# Shaping a minibinder against a DUF302 protein

The target is a DUF302 domain-containing protein from Pseudomonadota, possibly one domain of the full protein. Its site is mostly helical, with nonpolar prolines and leucines set among charged side chains.

Target sequence: MPNCHPSRVIRRGIAAVCAVLGLGASAQAHNALVTFDSARDVAQTVAHLREGLIEQGMTLFAEIDHAAAARTAGLSMPPTRVLIFGNPRAGTPLMLAAPDVALDLPLRVLVRERAGRVEVLMHTVADLGLPAHLQERLAPVIDLVGKRVAQK

The starting design is a 94-residue minibinder: SKLLEKLAAKIRKEVAKVKAAKAAAKTGSKEAKALFEKLMELYEAEGYIDTIIDQIKKGVGPQFSDEELGEIYKLAAKLDPGFGEIFKEWLEEQ

Here is the predicted structure of the unmutated complex.
Amino acid sequence: MPNCHPSRVIRRGIAAVCAVLGLGASAQAHNALVTFDSARDVAQTVAHLREGLIEQGMTLFAEIDHAAAARTAGLSMPPTRVLIFGNPRAGTPLMLAAPDVALDLPLRVLVRERAGRVEVLMHTVADLGLPAHLQERLAPVIDLVGKRVAQK
Amino acid sequence: SKLLEKLAAKIRKEVAKVKAAKAAAKTGSKEAKALFEKLMELYEAEGYIDTIIDQIKKGVGPQFSDEELGEIYKLAAKLDPGFGEIFKEWLEEQ
Repeated sequence: MPNCHPSRVIRRGIAAVCAVLGLGASAQAHNALVTFDSARDVAQTVAHLREGLIEQGMTLFAEIDHAAAARTAGLSMPPTRVLIFGNPRAGTPLMLAAPDVALDLPLRVLVRERAGRVEVLMHTVADLGLPAHLQERLAPVIDLVGKRVAQK
Repeated sequence: SKLLEKLAAKIRKEVAKVKAAKAAAKTGSKEAKALFEKLMELYEAEGYIDTIIDQIKKGVGPQFSDEELGEIYKLAAKLDPGFGEIFKEWLEEQ
């Protein structure tokens, strides 16, 4: 099958490049998203999430409205909002244990309209660059968002 | 720091119990919400205890103020009186 005694250099080069560029997997690491479909429009989804997260004891730190920001620049885009939320009590010891995660905390939820659908997106916990045993402490928060989105 | 290791192990066992109970609880129920809150508090306590253990291993001792240690004690005792007692015993040895 292999007409490919092409040079062993080529095969080794490709394999070596793939191994050296195992960071090609880094491009795939940025594809690690959790997505939930919402039956509500963007504004309603955001309000529903805000209420549920606060009810569960999370703090809402900020909300970003990208479409509104685009309008102030004279541009247009579909509804696109980000909620920035977390639990400082649970987050503080996590940042003490893994200080660099402070770049990625508090957590962010993207709510957007795309192709007639409203989606809610978060990075997977694995995308946050935490050791596995610390990832366990954040997994329930992502689950909370997904369950709230699905809740009638 | 045998006391703190013992406490960390007990907290981990309680985490496992609460995770299992939460997985069995009906989505959206008051029980599920309470278990989520308890799990977050257990992780908070575990995190502080693990941090203190790591600081001691590094030879710097606990880097928390007396006030902060008092808050950690209150959290541990809230979660389980036995957690509070172990942490308090450790504090008294300091």

The binder's second helix makes most of the contacts, reaching from the target's Q56, P140 and L144 past E136 and R137 to P93. All structures and binding effects here are computed, and none is measured.

1. If the binder took K to S at position 33 and Y to D at position 43, would binding suffer? On its second helix, K33 pairs with target E55 and contacts Q56, while Y43 lies against target E136 and R137. Yes, predicted binding suffers badly, and no reliable pose emerges. Losing a salt bridge or placing an acid near target E136 could be responsible, but the edits aren't separated here.

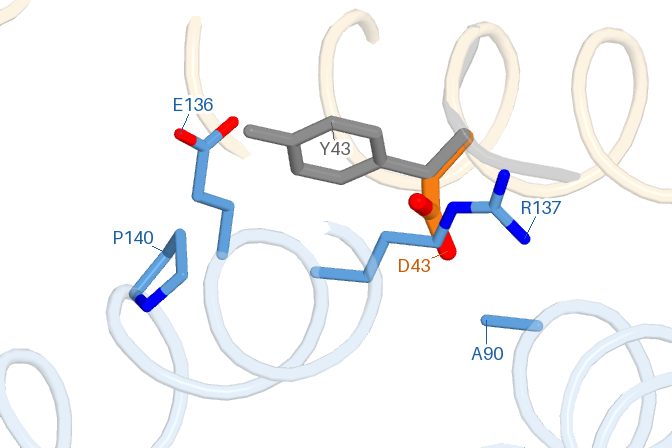
Y to D at position 43, overlaid on the earlier pose near target E136 and R137, with the old side chain gray, the new one orange and target residues blue. Here and below, any dashes link polar atoms that lie close in one sampled model; the text counts only contacts that most of the models share.

2. Should G to E at position 47, where the second helix only grazes target P93 and R137, go into affinity maturation? No, it seems to undermine predicted binding severely. The candidate has no dependable pose, perhaps because a long, charged side chain fits poorly beside the target's nonpolar P93 and L94.

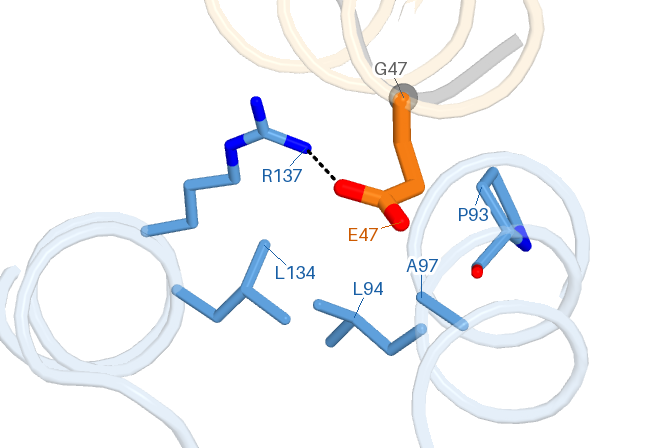
G to E at position 47, with target P93, L94 and R137.

3. What is the binding outcome of G to T at position 47, replacing that same lightly touching glycine? Predicted binding improves, and this becomes the running best. T47 rests on target P93 and L94 and hydrogen-bonds to R137, although binder K19 loses its salt bridge to target E136. Threonine's methyl and hydroxyl probably suit this partly nonpolar, partly polar spot.

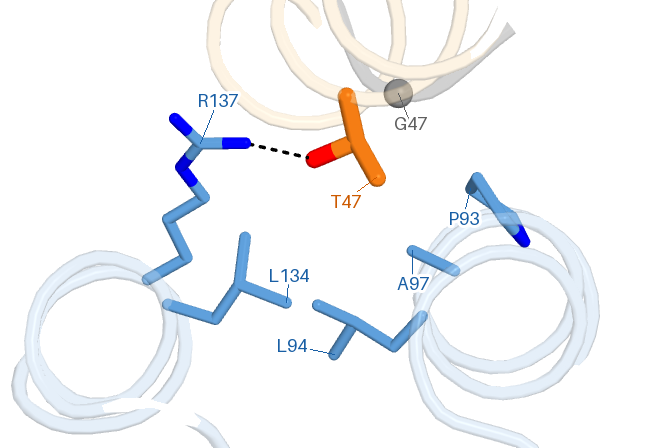
G to T at position 47, with target P93, L94 and R137.

4. If T to D at position 47 replaced the threonine touching target P93, L94 and R137, would binding suffer? Yes, modelled binding suffers greatly, with no convincing pose. Aspartate is close to threonine in size, so burying an acid is the likelier problem, even with the target's arginine nearby.

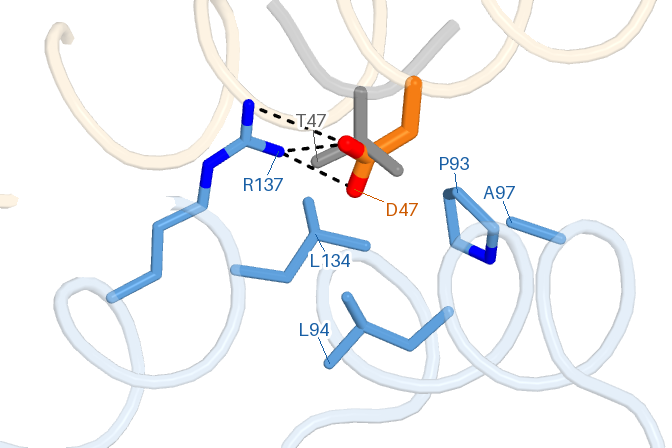
T to D at position 47, with target P93, L94 and R137.

5. Binder E37, on the second helix, just brushes target Q56. Should E to R at position 37 go forward? Yes, it is predicted to boost binding and joins the running best. R37 only skims target E55 and Q56, so the contacts don't explain the gain, though a positive charge near E55 may help.

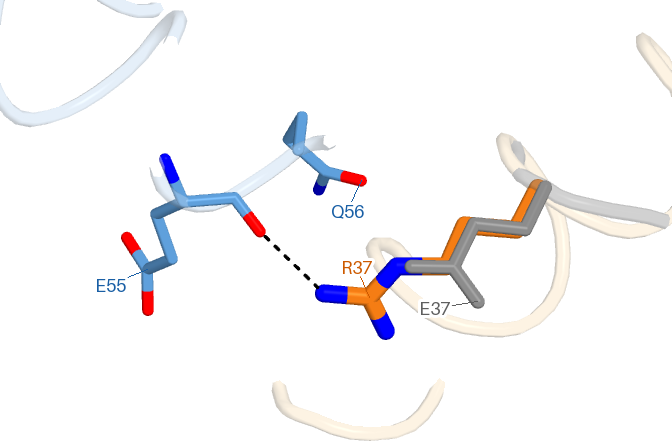
E to R at position 37, with target E55 and Q56.

6. What comes of Y to Q at position 43 together with T to G at position 47? Y43 covers target E136, R137 and P140, and T47 meets target P93, L94 and R137. Predicted binding is heavily impaired. Q43 keeps only R137, and G47 hardly reaches the target. Both probably contribute, since neighbouring helical turns lose their packing at once.

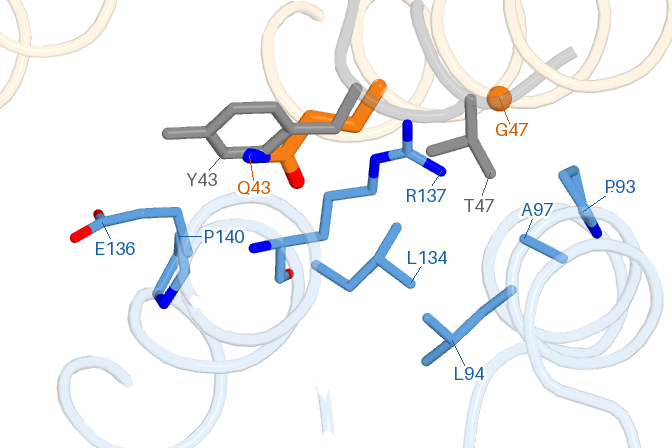
Y to Q at position 43 and T to G at position 47, with target P93, E136, R137 and P140.

7. Would binding suffer with D to E at position 50 and T to V at position 51? Further along the second helix, D50 forms a salt bridge with target R137, and T51 grazes target A97. No, predicted binding actually improves, and both edits enter the running best. E50 keeps the bridge, V51 settles against target L96 and A97, and binder R12 and Y43 gain polar contacts with target E136. Better nonpolar packing is plausible, but neither edit is tested alone.

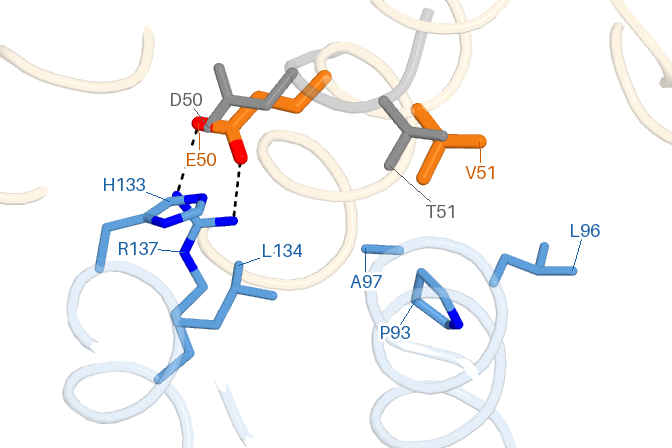
D to E at position 50 and T to V at position 51, with target L96, A97 and R137.

8. Binder Y48 leans on target P93, and binder E50 pairs with target R137. Should Y to E at position 48 and E to W at position 50 go into maturation? No, they seem to undermine computed binding drastically, leaving no trustworthy pose. An acid facing proline, a lost salt bridge or tryptophan's bulk could each be the cause.

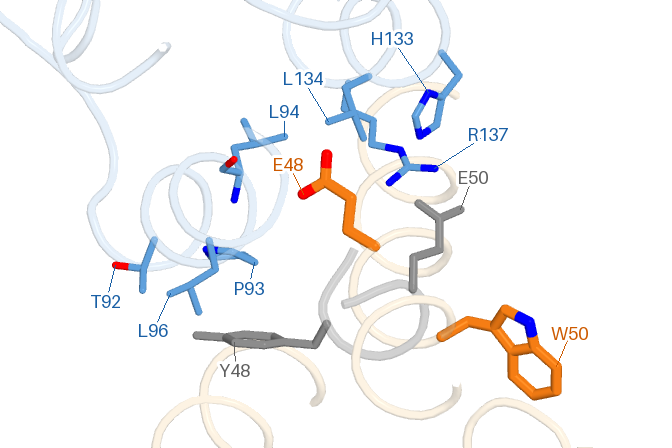
Y to E at position 48 and E to W at position 50, overlaid on the earlier pose near target P93 and R137.

9. How does binding respond to R to H at position 12 plus Y to W at position 48? R12, on the first helix, pairs with target E136 but sits near the like-charged R137, while Y48 touches target P93. Predicted binding is about unchanged, so the running best stays. H12 makes no lasting contact, and W48 spreads over target T92, P93 and L96. The edits may each be neutral, or they may cancel.

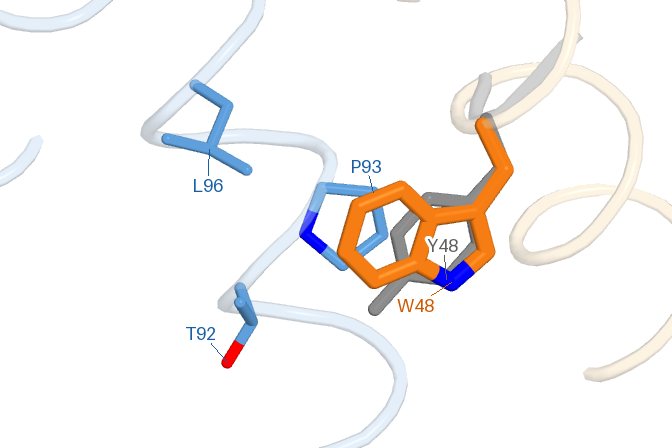
Y to W at position 48, with target T92, P93 and L96.

10. Binder E46 both lies against target R137 and forms a salt bridge with it. Would E to L at position 46 hurt binding? No, it is expected to hold roughly steady, and the edit isn't kept. L46 still presses on R137, though the bridge goes, as do polar contacts from binder R12 and Y43 to target E136. Binder E50 may be enough of a charge partner for R137.

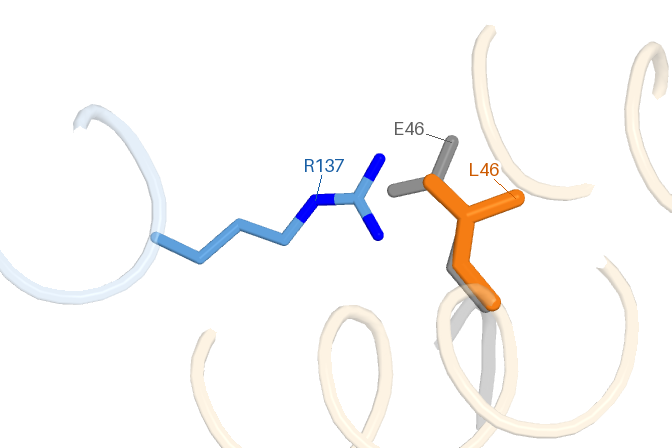
E to L at position 46, with target R137.

11. Should K to E at position 33 and T to G at position 47 go forward? K33 pairs with target E55 and touches Q56, while T47 sits against target P93, L94 and R137. No, they seem to weaken predicted binding. E33 puts a negative charge beside target E55, and G47 gives up threonine's packing and hydrogen bond. Candidate 3 suggests that glycine accounts for at least part of the loss.

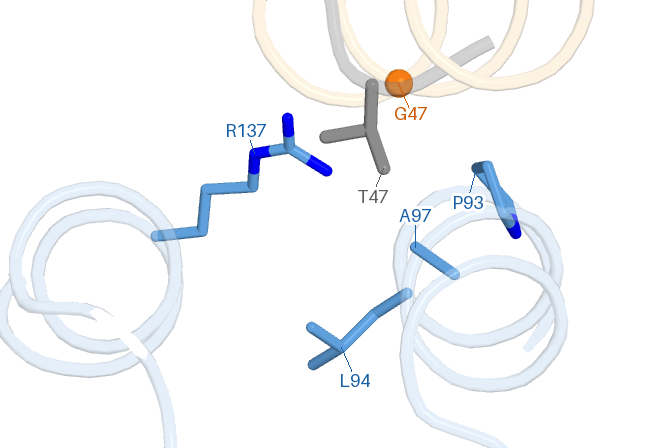
T to G at position 47, with target P93, L94 and R137.

12. What is the outcome of R to E at position 12, reversing a charge that pairs with target E136 and lies near R137? Modelled binding is essentially unchanged, and the running best keeps R12. E12 finds no stable partner. Arginine's attraction to E136 and repulsion from R137 may roughly balance, leaving little to lose.

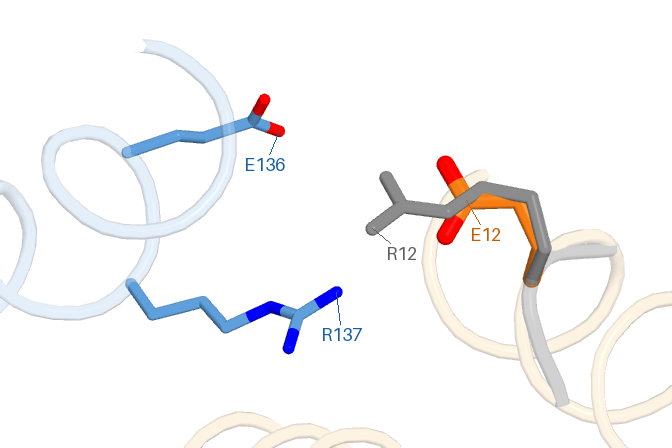
R to E at position 12, with target E136 and R137.

13. Binder Y43 hydrogen-bonds to target E136 and lies across E136, R137 and P140. If Y to S at position 43 were made, would binding suffer? Yes, predicted binding drops. S43 touches only R137, and binder R37 loses a hydrogen bond to target Q56. Serine keeps a hydroxyl but probably lacks the ring's reach and surface.

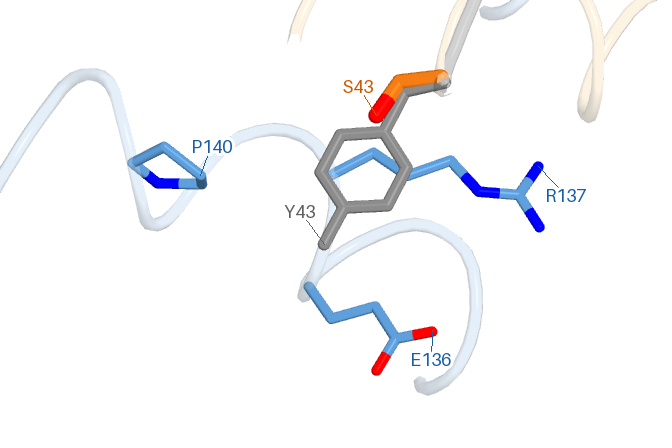
Y to S at position 43, with target E136, R137 and P140.

14. Should F to N at position 36 go into maturation? This second-helix ring nestles among target Q56, M58, P140, V141 and L144. No, the edit seems to undermine modelled binding. N36 holds only P140, through packing and a hydrogen bond to its backbone. That bond apparently cannot replace broad hydrophobic contact.

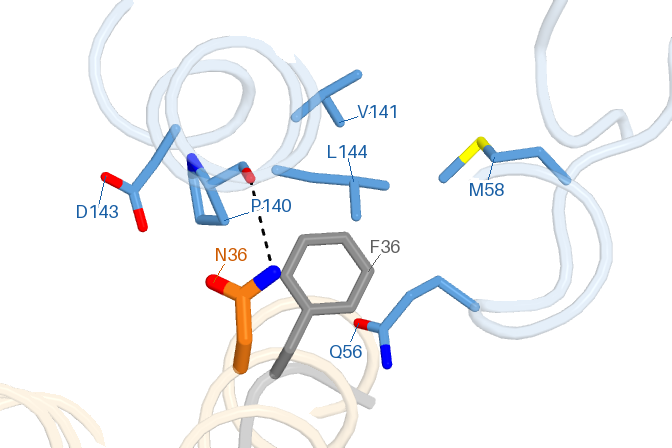
F to N at position 36, with target Q56, M58, P140, V141 and L144.

15. What does Y to Q at position 43 do alone, replacing the ring that spans target E136, R137 and P140? Predicted binding is impaired. Q43 rests on R137 and hydrogen-bonds to its backbone but leaves E136 and P140. As with serine, a polar group seems a poor substitute for the ring.

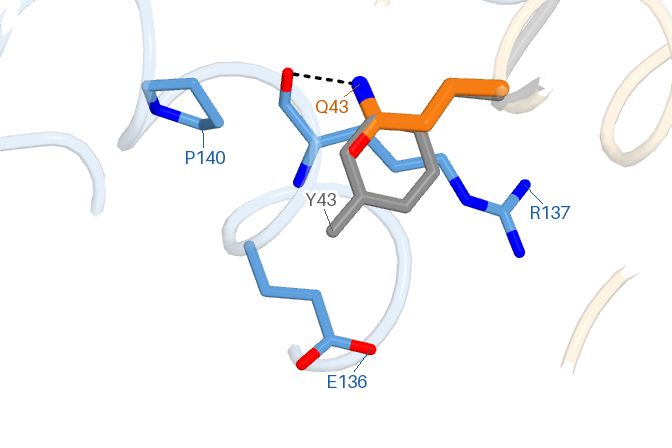
Y to Q at position 43, with target E136, R137 and P140.

16. If Y to L at position 48 replaced the ring resting on target P93, would binding suffer? No, computed binding holds about steady, and the running best is unchanged. L48 keeps the contact, suggesting that nonpolar surface is enough here.

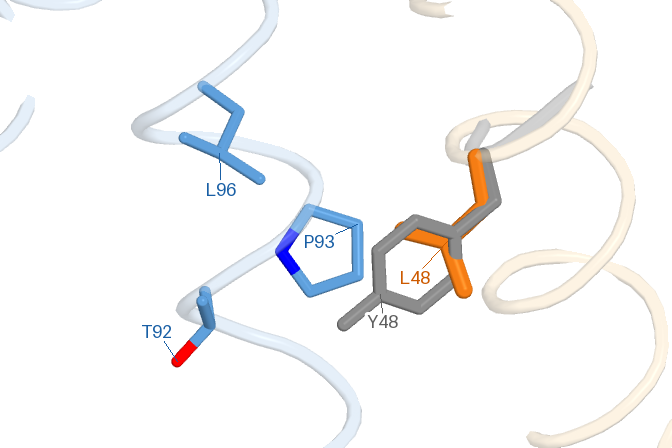
Y to L at position 48, with target T92, P93 and L96.

The best design overall is candidate 7, predicted to bind far better than the start. It carries E to R at position 37, G to T at position 47, D to E at position 50 and T to V at position 51.

Final sequence: SKLLEKLAAKIRKEVAKVKAAKAAAKTGSKEAKALFRKLMELYEAETYIEVIIDQIKKGVGPQFSDEELGEIYKLAAKLDPGFGEIFKEWLEEQ

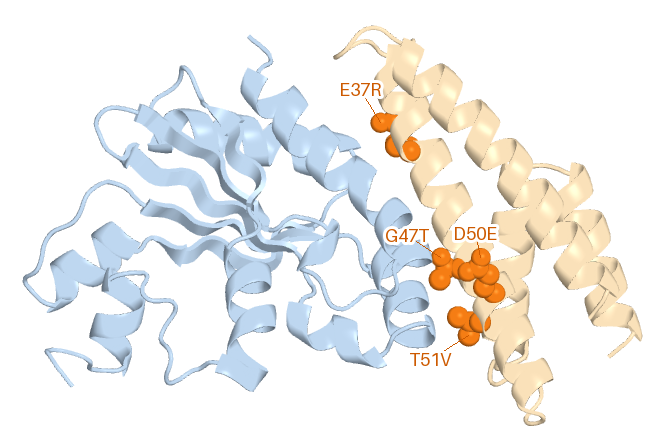
The final complex, with the target pale blue, the binder pale orange and side chains that differ from the start as orange spheres.

So what does this target want? The predictions favor a helix with phenylalanine at position 36, against the target's hydrophobic patch around P140, V141 and L144, and tyrosine at 43, across target E136, R137 and P140. At 47 they favor a small, uncharged threonine that meets target P93, L94 and R137. Arginine at 37 is preferred to glutamate, and glutamate at 50 with valine at 51 is favored as a pair. Binder positions 12 and 46 look permissive, and 48 accepts leucine in place of its ring.

The predictions disfavor acids or glycine at 47 and smaller polar replacements for the rings at 36 and 43. Removing lysine from 33, or placing glutamate at 48 or tryptophan at 50, also deserves caution, although those edits appear only in combinations.